Client: What are we starting from?

Consultant: A helical minibinder of 73 residues, aimed at the TnpV protein from a Thiolapillus species.

Target: MNQMNLVQATMKNPSIKILPTPKTAVTGRYGKVILEHLKTNQVKRYRKMQKNGTLQKYLAEQEQRAREQIADLMPKLFDSLILDAQVMGKDTLNYELRHRLMNTAHKEAEMTILGDMAPGGLSRL

Starting binder: MKKTKAEKKVDAIIKNRRALVEAAKEYADKEDGDKGISKRKAKAFFDFLIDNHTESYFKSEEDIFKFVKENVK

Modelled complex:
């Protein structure tokens, strides 16, 4: 319910920022994927950012960038899933179906954005 | 200006998913001999598609037929 309302608000008013998950987690969901990509595939960059103390700031910035770009893709992906469900004769007013389609759109957006930001890391989401 | 790489990927996802959905509907129409889609067959395929994020799993009409044969009773 709350996640669906937040996405609907984002779709109607792009300037509305999605409330962050608590930043008390060391690194958010996308920051963790990006960190593993750095450690595995960009070792020199990783070590440099560790040494100069910029790693945490970089991961936080990439986490926020990923969240914003994912939110930007969601309206088109979700609307297209609603249309596909209509082709299949589904009741698109059904709350459980809409929740599943929203989750699918979210996953599609995540795969798209993290495929660019952390190539090779997406199978673990 | 031009679409971003991410926007191009989303367009491809949408196009591929629609093609799969339309192929599955056509298959279900043949099985039932009717204009409508069997709710059980349409639900099984669509549920699999949305739950498995399957743009890479069903690259052809033959893949859809195999999936339906193996998973819809």
């Amino acid at each position: 319910m709350n996640q669906m309302n937040l996405v609907q608000a984002t779709m109607k008013n792009p300037s509305i920022k999605i409330l962050p998950t608590p930043k008390t987690a060391v690194t958010g969901r996308y920051g963790k994927v990006i960190l593993e990509h750095l450690k595995t595939n960009q070792v020199k960059r990783y070590r440099k950012m560790q040494k100069n103390g910029t790693l945490q700031k970089y991961l936080a910035e990439q986490e926020q960038r990923a969240r914003e770009q994912i939110a930007d893709l969601m309206p088109k992906l979700f609307d297209s899933l609603i249309l596909d469900a209509q082709v299949m004769g589904k009741d698109t007013l059904n709350y459980e179906l809409r929740h599943r389609l929203m989750n699918t759109a979210h996953k599609e957006a995540e795969m798209t954005i993290l495929g660019d930001m952390a190539p090779g890391g997406l199978s673990r989401l | 200006m031009k679409k971003t790489k991410a926007e191009k990927k989303v367009d491809a996802i949408i196009k591929n998913r629609r093609a799969l959905v339309e192929a599955a509907k056509e298959y279900a129409d043949k099985e039932d001999g009717d204009k409508g889609i069997s709710k059980r067959k349409a639900k099984a395929f669509f549920d699999f598609l949305i739950d498995n994020h399957t743009e890479s799993y069903f690259k052809s009409e033959e893949d859809i037929f195999k999936f339906v044969k193996e998973n819809v009773k």

Every structure and binding outcome here is computed, not measured. The residues I number 73 or higher are the target's, and the rest are the binder's.

On the binder's first helix, V10, I14 and V21 rest along the target from L73 to M88, while K9, D11, R17 and R18 form salt bridges. On the second, F46 and I50 lie against target L101, with D47 and D51 pairing with R100. Each round mutates the best design so far, the parent sequence.

Client: Estimate whether I13->Y + R18->I + K43->E + I50->E improves, impairs or maintains binding.

Consultant: It likely impairs it greatly. Y13 adds contact with target L77, but I18 cannot keep the salt bridge to D84. E50 pairs with R100 while D51 stops doing so, and placing a charge beside greasy L101 may be costly.

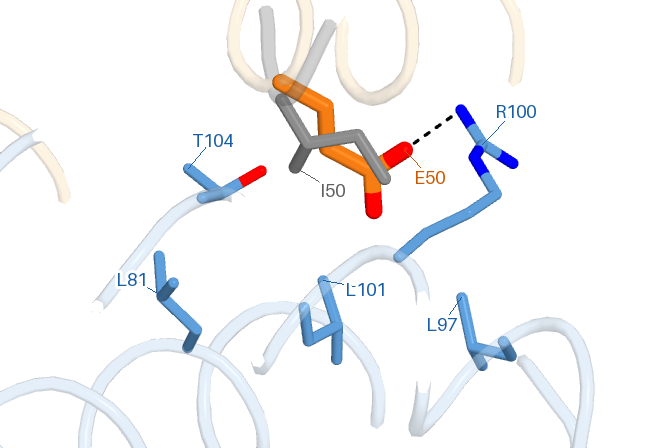
I50->E near target R100, L101 and T104, with the old side chain gray, the new one orange and target residues blue. Throughout, dashed lines are the polar contacts of just the one model drawn; a bond that most other predictions lack is treated as absent in the text.

Client: Would the binder bind better or worse after I13->L + R17->E + K43->R + D47->H?

Consultant: Much worse, by prediction, with no reliable pose. In the parent sequence, R17 pairs with target D84 and E108, so a glutamate there would plausibly be repelled. H47 also removes the acid that bridges K90 and R100.

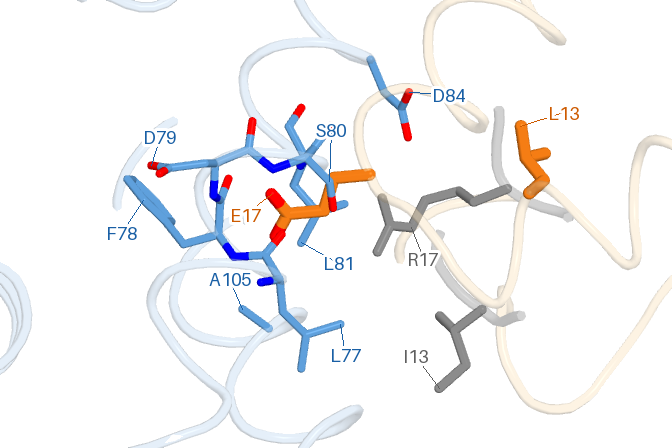
R17->E and I13->L overlaid on the earlier pose, near target L77, S80 and D84.

Client: Say we engineered V10->N + R17->L + D51->Y + H53->D into the binder. Gain, loss or no real change?

Consultant: A large predicted loss, and the binder's placement is uncertain. Asparagine seems a poor match for target L73 and L77, where V10 sits, and neither L17 nor Y51 can form its predecessor's salt bridges.

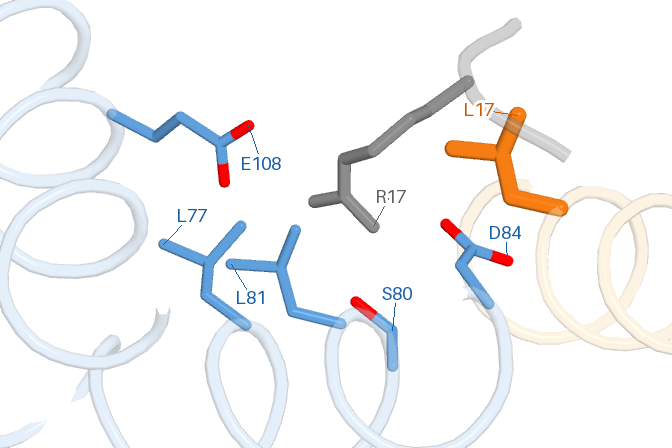
R17->L overlaid on the earlier pose, near target S80, D84 and E108.

Client: What is your estimate for E7->Q + K43->Q + F58->I + S60->T?

Consultant: It likely improves binding, so this becomes the parent sequence. K43 merely leans on target K90, whereas Q43 hydrogen-bonds to it and to the M88 backbone. Swapping a positive charge for an amide beside a lysine may help, though the mutations come together. Q7 only grazes L73, and I58 and T60 make no lasting contact.

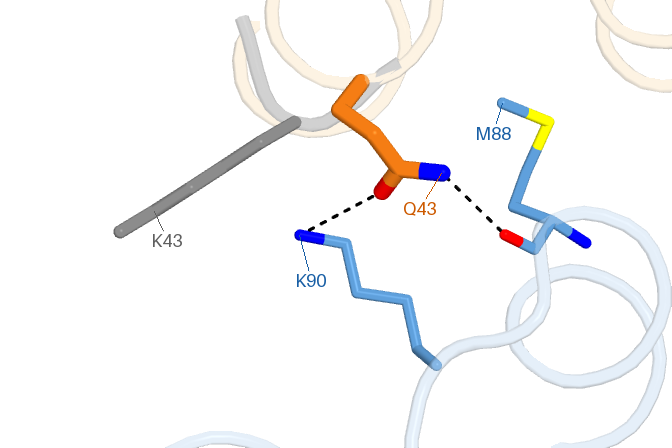
K43->Q beside target M88 and K90.

Client: Better or worse after K9->L + D11->Q + N52->I?

Consultant: Far worse, the prediction says. The salt bridges from K9 to target D116 and from D11 to K76 vanish. The binder shifts, and V10 leaves L73 and L77 for E108 and M111. Those charge pairs may hold the first helix in register.

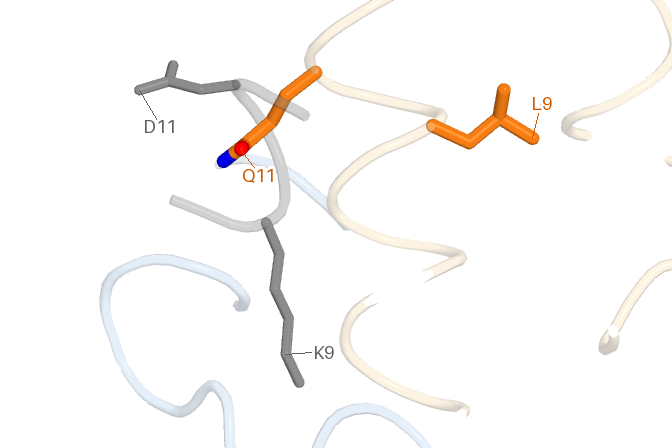
K9->L and D11->Q, with the old binder overlaid on the new pose.

Client: Say we put in R17->M + R18->K + V21->H + D51->Y. Gain or loss?

Consultant: A heavy loss is expected, with no trustworthy pose. K18 stays positive, but M17 has no charge for target D84 and E108, and Y51 none for R100. Histidine may also fit poorly where V21 meets V87 and M88.

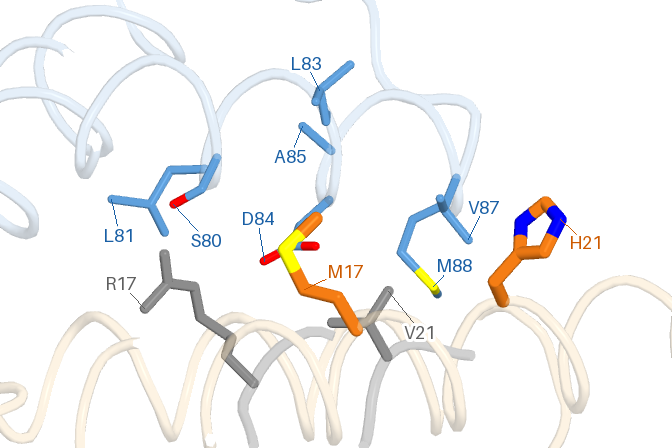
R17->M and V21->H overlaid on the earlier pose, near target D84, V87 and M88.

Client: Does I14->S + R18->Q + N52->D improve, impair or maintain binding?

Consultant: It likely impairs it severely, and no dependable pose emerges. Serine offers little of the nonpolar bulk that I14 lays against target K76 and S80, and glutamine cannot replace R18's salt bridge to D84.

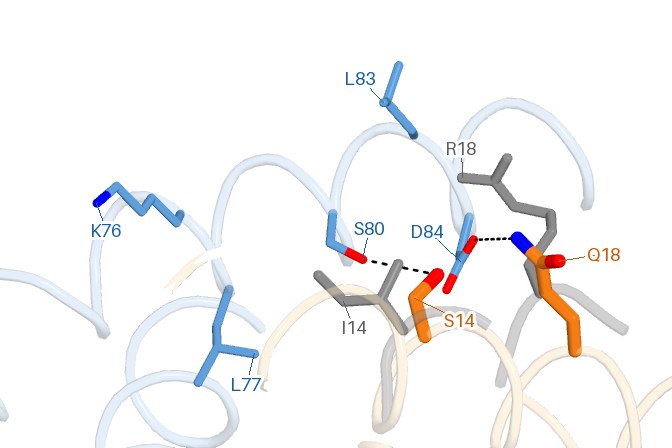
I14->S and R18->Q near target K76, S80 and D84.

Client: Would it bind better or worse with I14->A + K25->R + I50->L + N52->P?

Consultant: Worse, as modelled. R25 gains a hydrogen bond to the target's V87 backbone, but A14 hardly reaches S80, and L50 only brushes L81, L101 and T104. Looser packing is a plausible cause, and proline may also disturb the second helix.

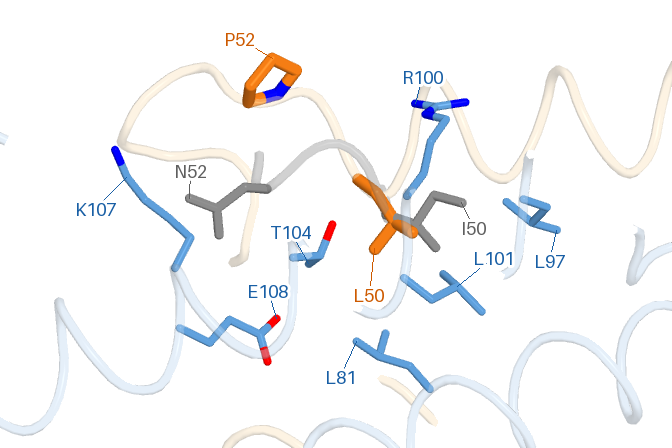
I50->L and N52->P near target R100, L101 and T104.

Client: Suppose we make V21->M + Q43->E + D47->E. Gain, loss or no real change?

Consultant: A predicted loss. E47 keeps both salt bridges, but M21 loses touch with target V87. E43 rests on K90 without either of Q43's hydrogen bonds, so an opposite charge apparently does not guarantee a better partner.

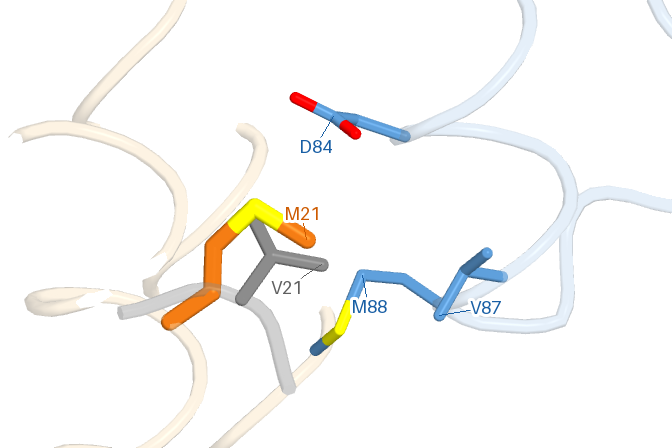
V21->M beside target D84, V87 and M88.

Client: Estimate the effect of V21->R + F46->Q + I50->T + N52->T.

Consultant: It likely impairs binding greatly. Q46 gives up the ring's contacts with target D84, A85, M88 and K90, touching L97 instead, and the binder shifts. R21 pairs with D84, but R18 no longer does. T50's new hydrogen bond to R100 seems little compensation for the lost nonpolar surface.

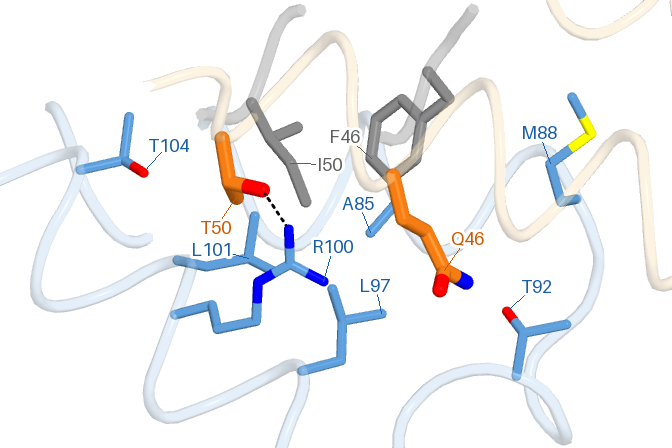
I50->T and F46->Q near target M88, L97, R100 and L101.

Client: Better or worse following Y27->F + Q43->A + A44->D + V72->L?

Consultant: Worse, going by the prediction. Only position 43 of these touches the target. Alanine manages a backbone hydrogen bond with M88 but has no amide for K90. That may matter, though the other mutations could affect the binder's own fold.

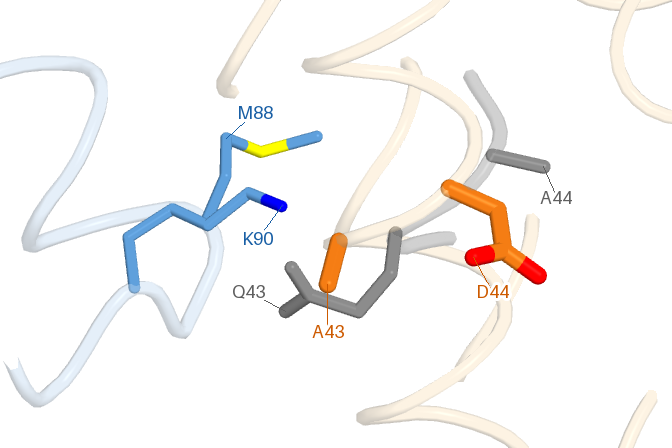
Q43->A and A44->D near target M88 and K90.

Client: Say we introduced K9->H + I13->Q + I14->D + R18->D. Gain or loss?

Consultant: A large computed loss, without a credible pose. D18 would face the like-charged target D84, H9 probably weakens the pairing with D116, and D14 puts a charge where isoleucine lies against K76 and S80.

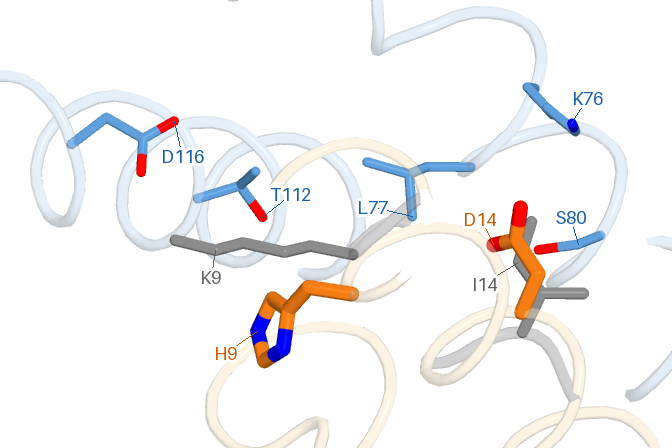
K9->H and I14->D overlaid on the earlier pose, near target K76, S80 and D116.

Client: Does R17->K + K25->E + D51->E improve, impair or maintain binding?

Consultant: It likely maintains it, and the parent sequence stays. K17 keeps the salt bridge to target E108 while dropping S80, L81 and D84, and R18 picks up a hydrogen bond to the S80 backbone. E51 still pairs with R100, and E25 touches V87 and M88. Preserving the charges at 17 and 51 may be what makes this tolerable.

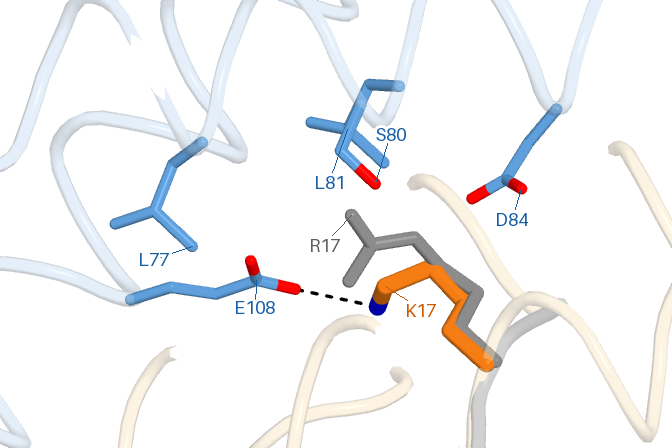
R17->K near target S80, D84 and E108.

Client: Would binding be better or worse after A6->L + V21->A + F46->L + D47->E?

Consultant: Predicted to be much worse. L6 reaches target I113, but A21 and L46 both lose M88, with L46 settling against A85, L97 and L101. E47 holds only R100, and D11 lets go of K76. The smaller side chains probably cover the M88 patch less well.

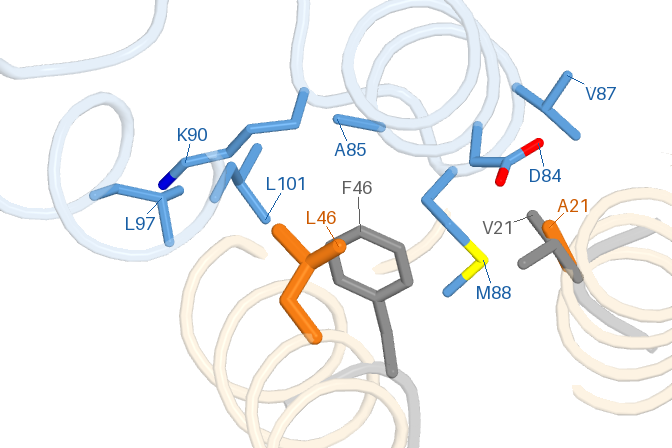
F46->L and V21->A near target A85, M88 and L101.

Client: Say we built in V10->T + D11->T + D47->Y + I50->E. Gain, loss or no real change?

Consultant: A steep predicted loss. T10 keeps target L73 and L77, but T11 abandons K76, and Y47 trades two salt bridges for a hydrogen bond and packing with K90. E50 brings charge against L101, and R17 loses S80 and D84. The combined loss of charge pairs may be to blame.

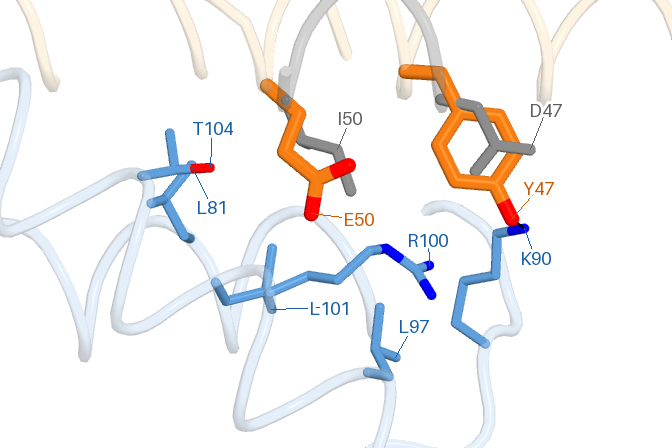
I50->E and D47->Y near target K90, R100 and L101.

Client: Your estimate for I13->S + I14->Q + I50->Y?

Consultant: It likely impairs binding badly, leaving the pose unresolved. Two nonpolar side chains on the first helix turn polar, including the one on target K76 and S80. Tyrosine may also be too bulky for I50's place by R100 and L101.

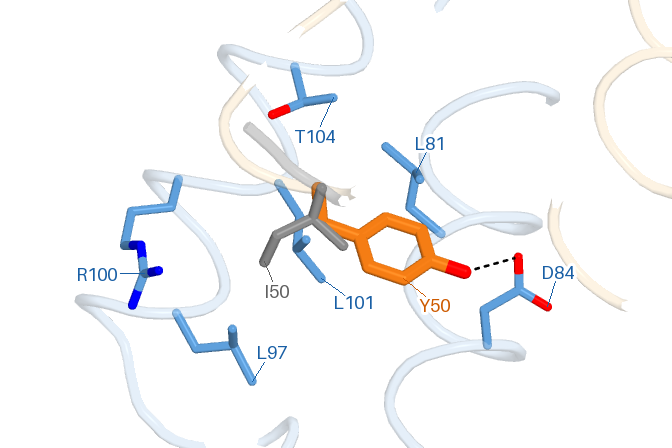
I50->Y overlaid on the earlier pose, near target R100, L101 and T104.

Client: Better or worse after K25->I + A42->L + E55->A?

Consultant: Better, by prediction, and this is the new parent sequence. I25 contacts target M88 where K25 touches V87, and L42 presses on M88 where alanine barely reaches. Surrounding that methionine with nonpolar side chains plausibly helps, though neither mutation is tested alone. Q43 moves its hydrogen bonding to the G89 backbone, and A55 has no steady target contact.

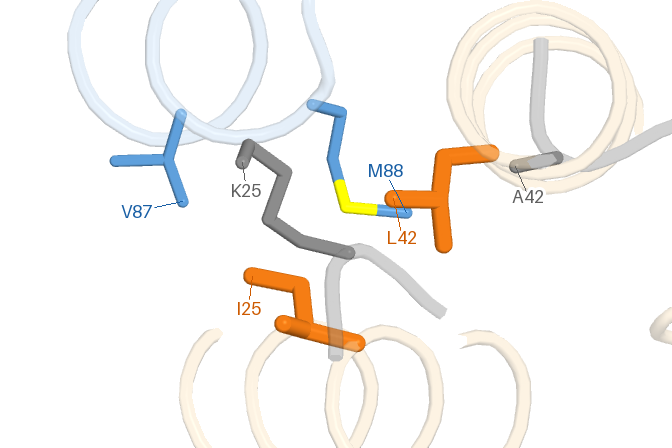
K25->I and A42->L beside target V87 and M88.

Client: Suppose we add I13->V + I50->T + D51->G + S56->N. Gain or loss?

Consultant: A large loss is expected. T50 contacts target L101 and T104 instead of R100, and G51 removes a salt bridge to that same arginine. Loosening the hold on R100 is a reasonable explanation, and glycine may also weaken the helix.

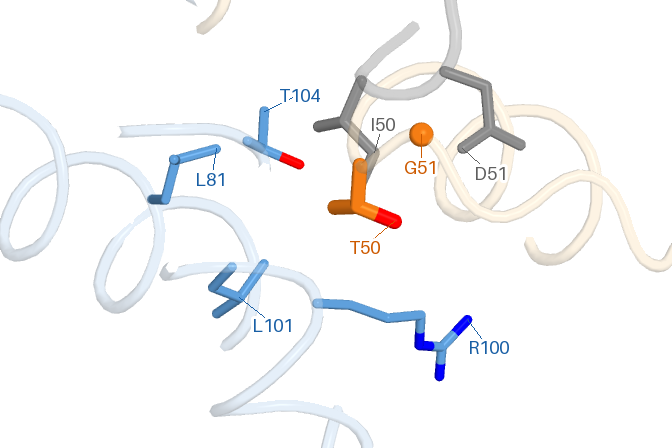
I50->T and D51->G near target R100, L101 and T104.

Client: Estimate whether N16->I + E31->T + T54->V + D63->E improves, impairs or maintains binding.

Consultant: It likely improves it, so these mutations are kept. None of the four positions steadily touches the target, before or after. Binder H53 now rests on T104 and Q43 stops packing against G89, but the contacts do not really explain the result.

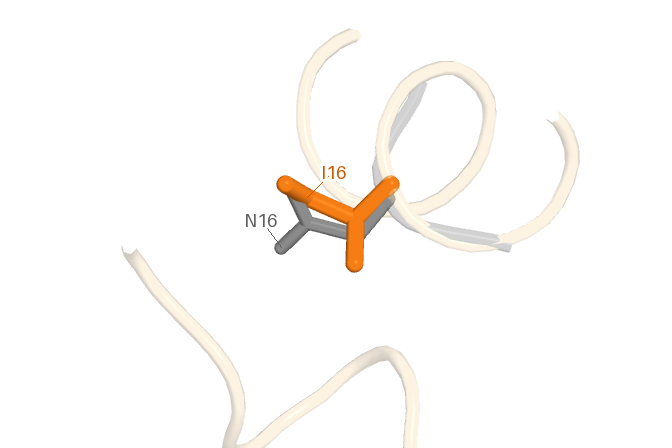
N16->I, with no target residue close enough to be drawn.

Client: Which design comes out best?

Consultant: That one, which is predicted to bind far better than the start, with a confidently modelled interface. It carries E7->Q + K43->Q + F58->I + S60->T, then K25->I + A42->L + E55->A, then N16->I + E31->T + T54->V + D63->E.

Final binder: MKKTKAQKKVDAIIKIRRALVEAAIEYADKTDGDKGISKRKLQAFFDFLIDNHVASYIKTEEEIFKFVKENVK

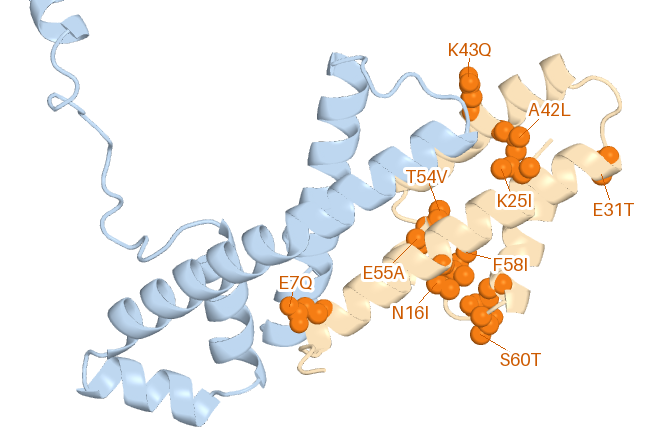
The final complex, with the target pale blue, the binder pale orange and side chains that differ from the start as orange spheres.

Client: So what does this target want from a binder?

Consultant: The predictions favor nonpolar cover for target M88, supplied by binder V21, I25, L42, F45 and F46. They also favor V10 on L73 and L77, I14 on K76 and S80, and I50 beside R100.

Around these, they favor matched charges: positive at binder 9, 17 and 18 for target D116, E108 and D84, and negative at 11, 47 and 51 for K76, K90 and R100. At 43, a neutral glutamine able to hydrogen-bond near K90 looks best.

They argue against removing or reversing those charges, shrinking V21 or F46, and replacing I14 or I50, especially with polar residues. Since mutations always come in groups, each single-position preference remains an inference.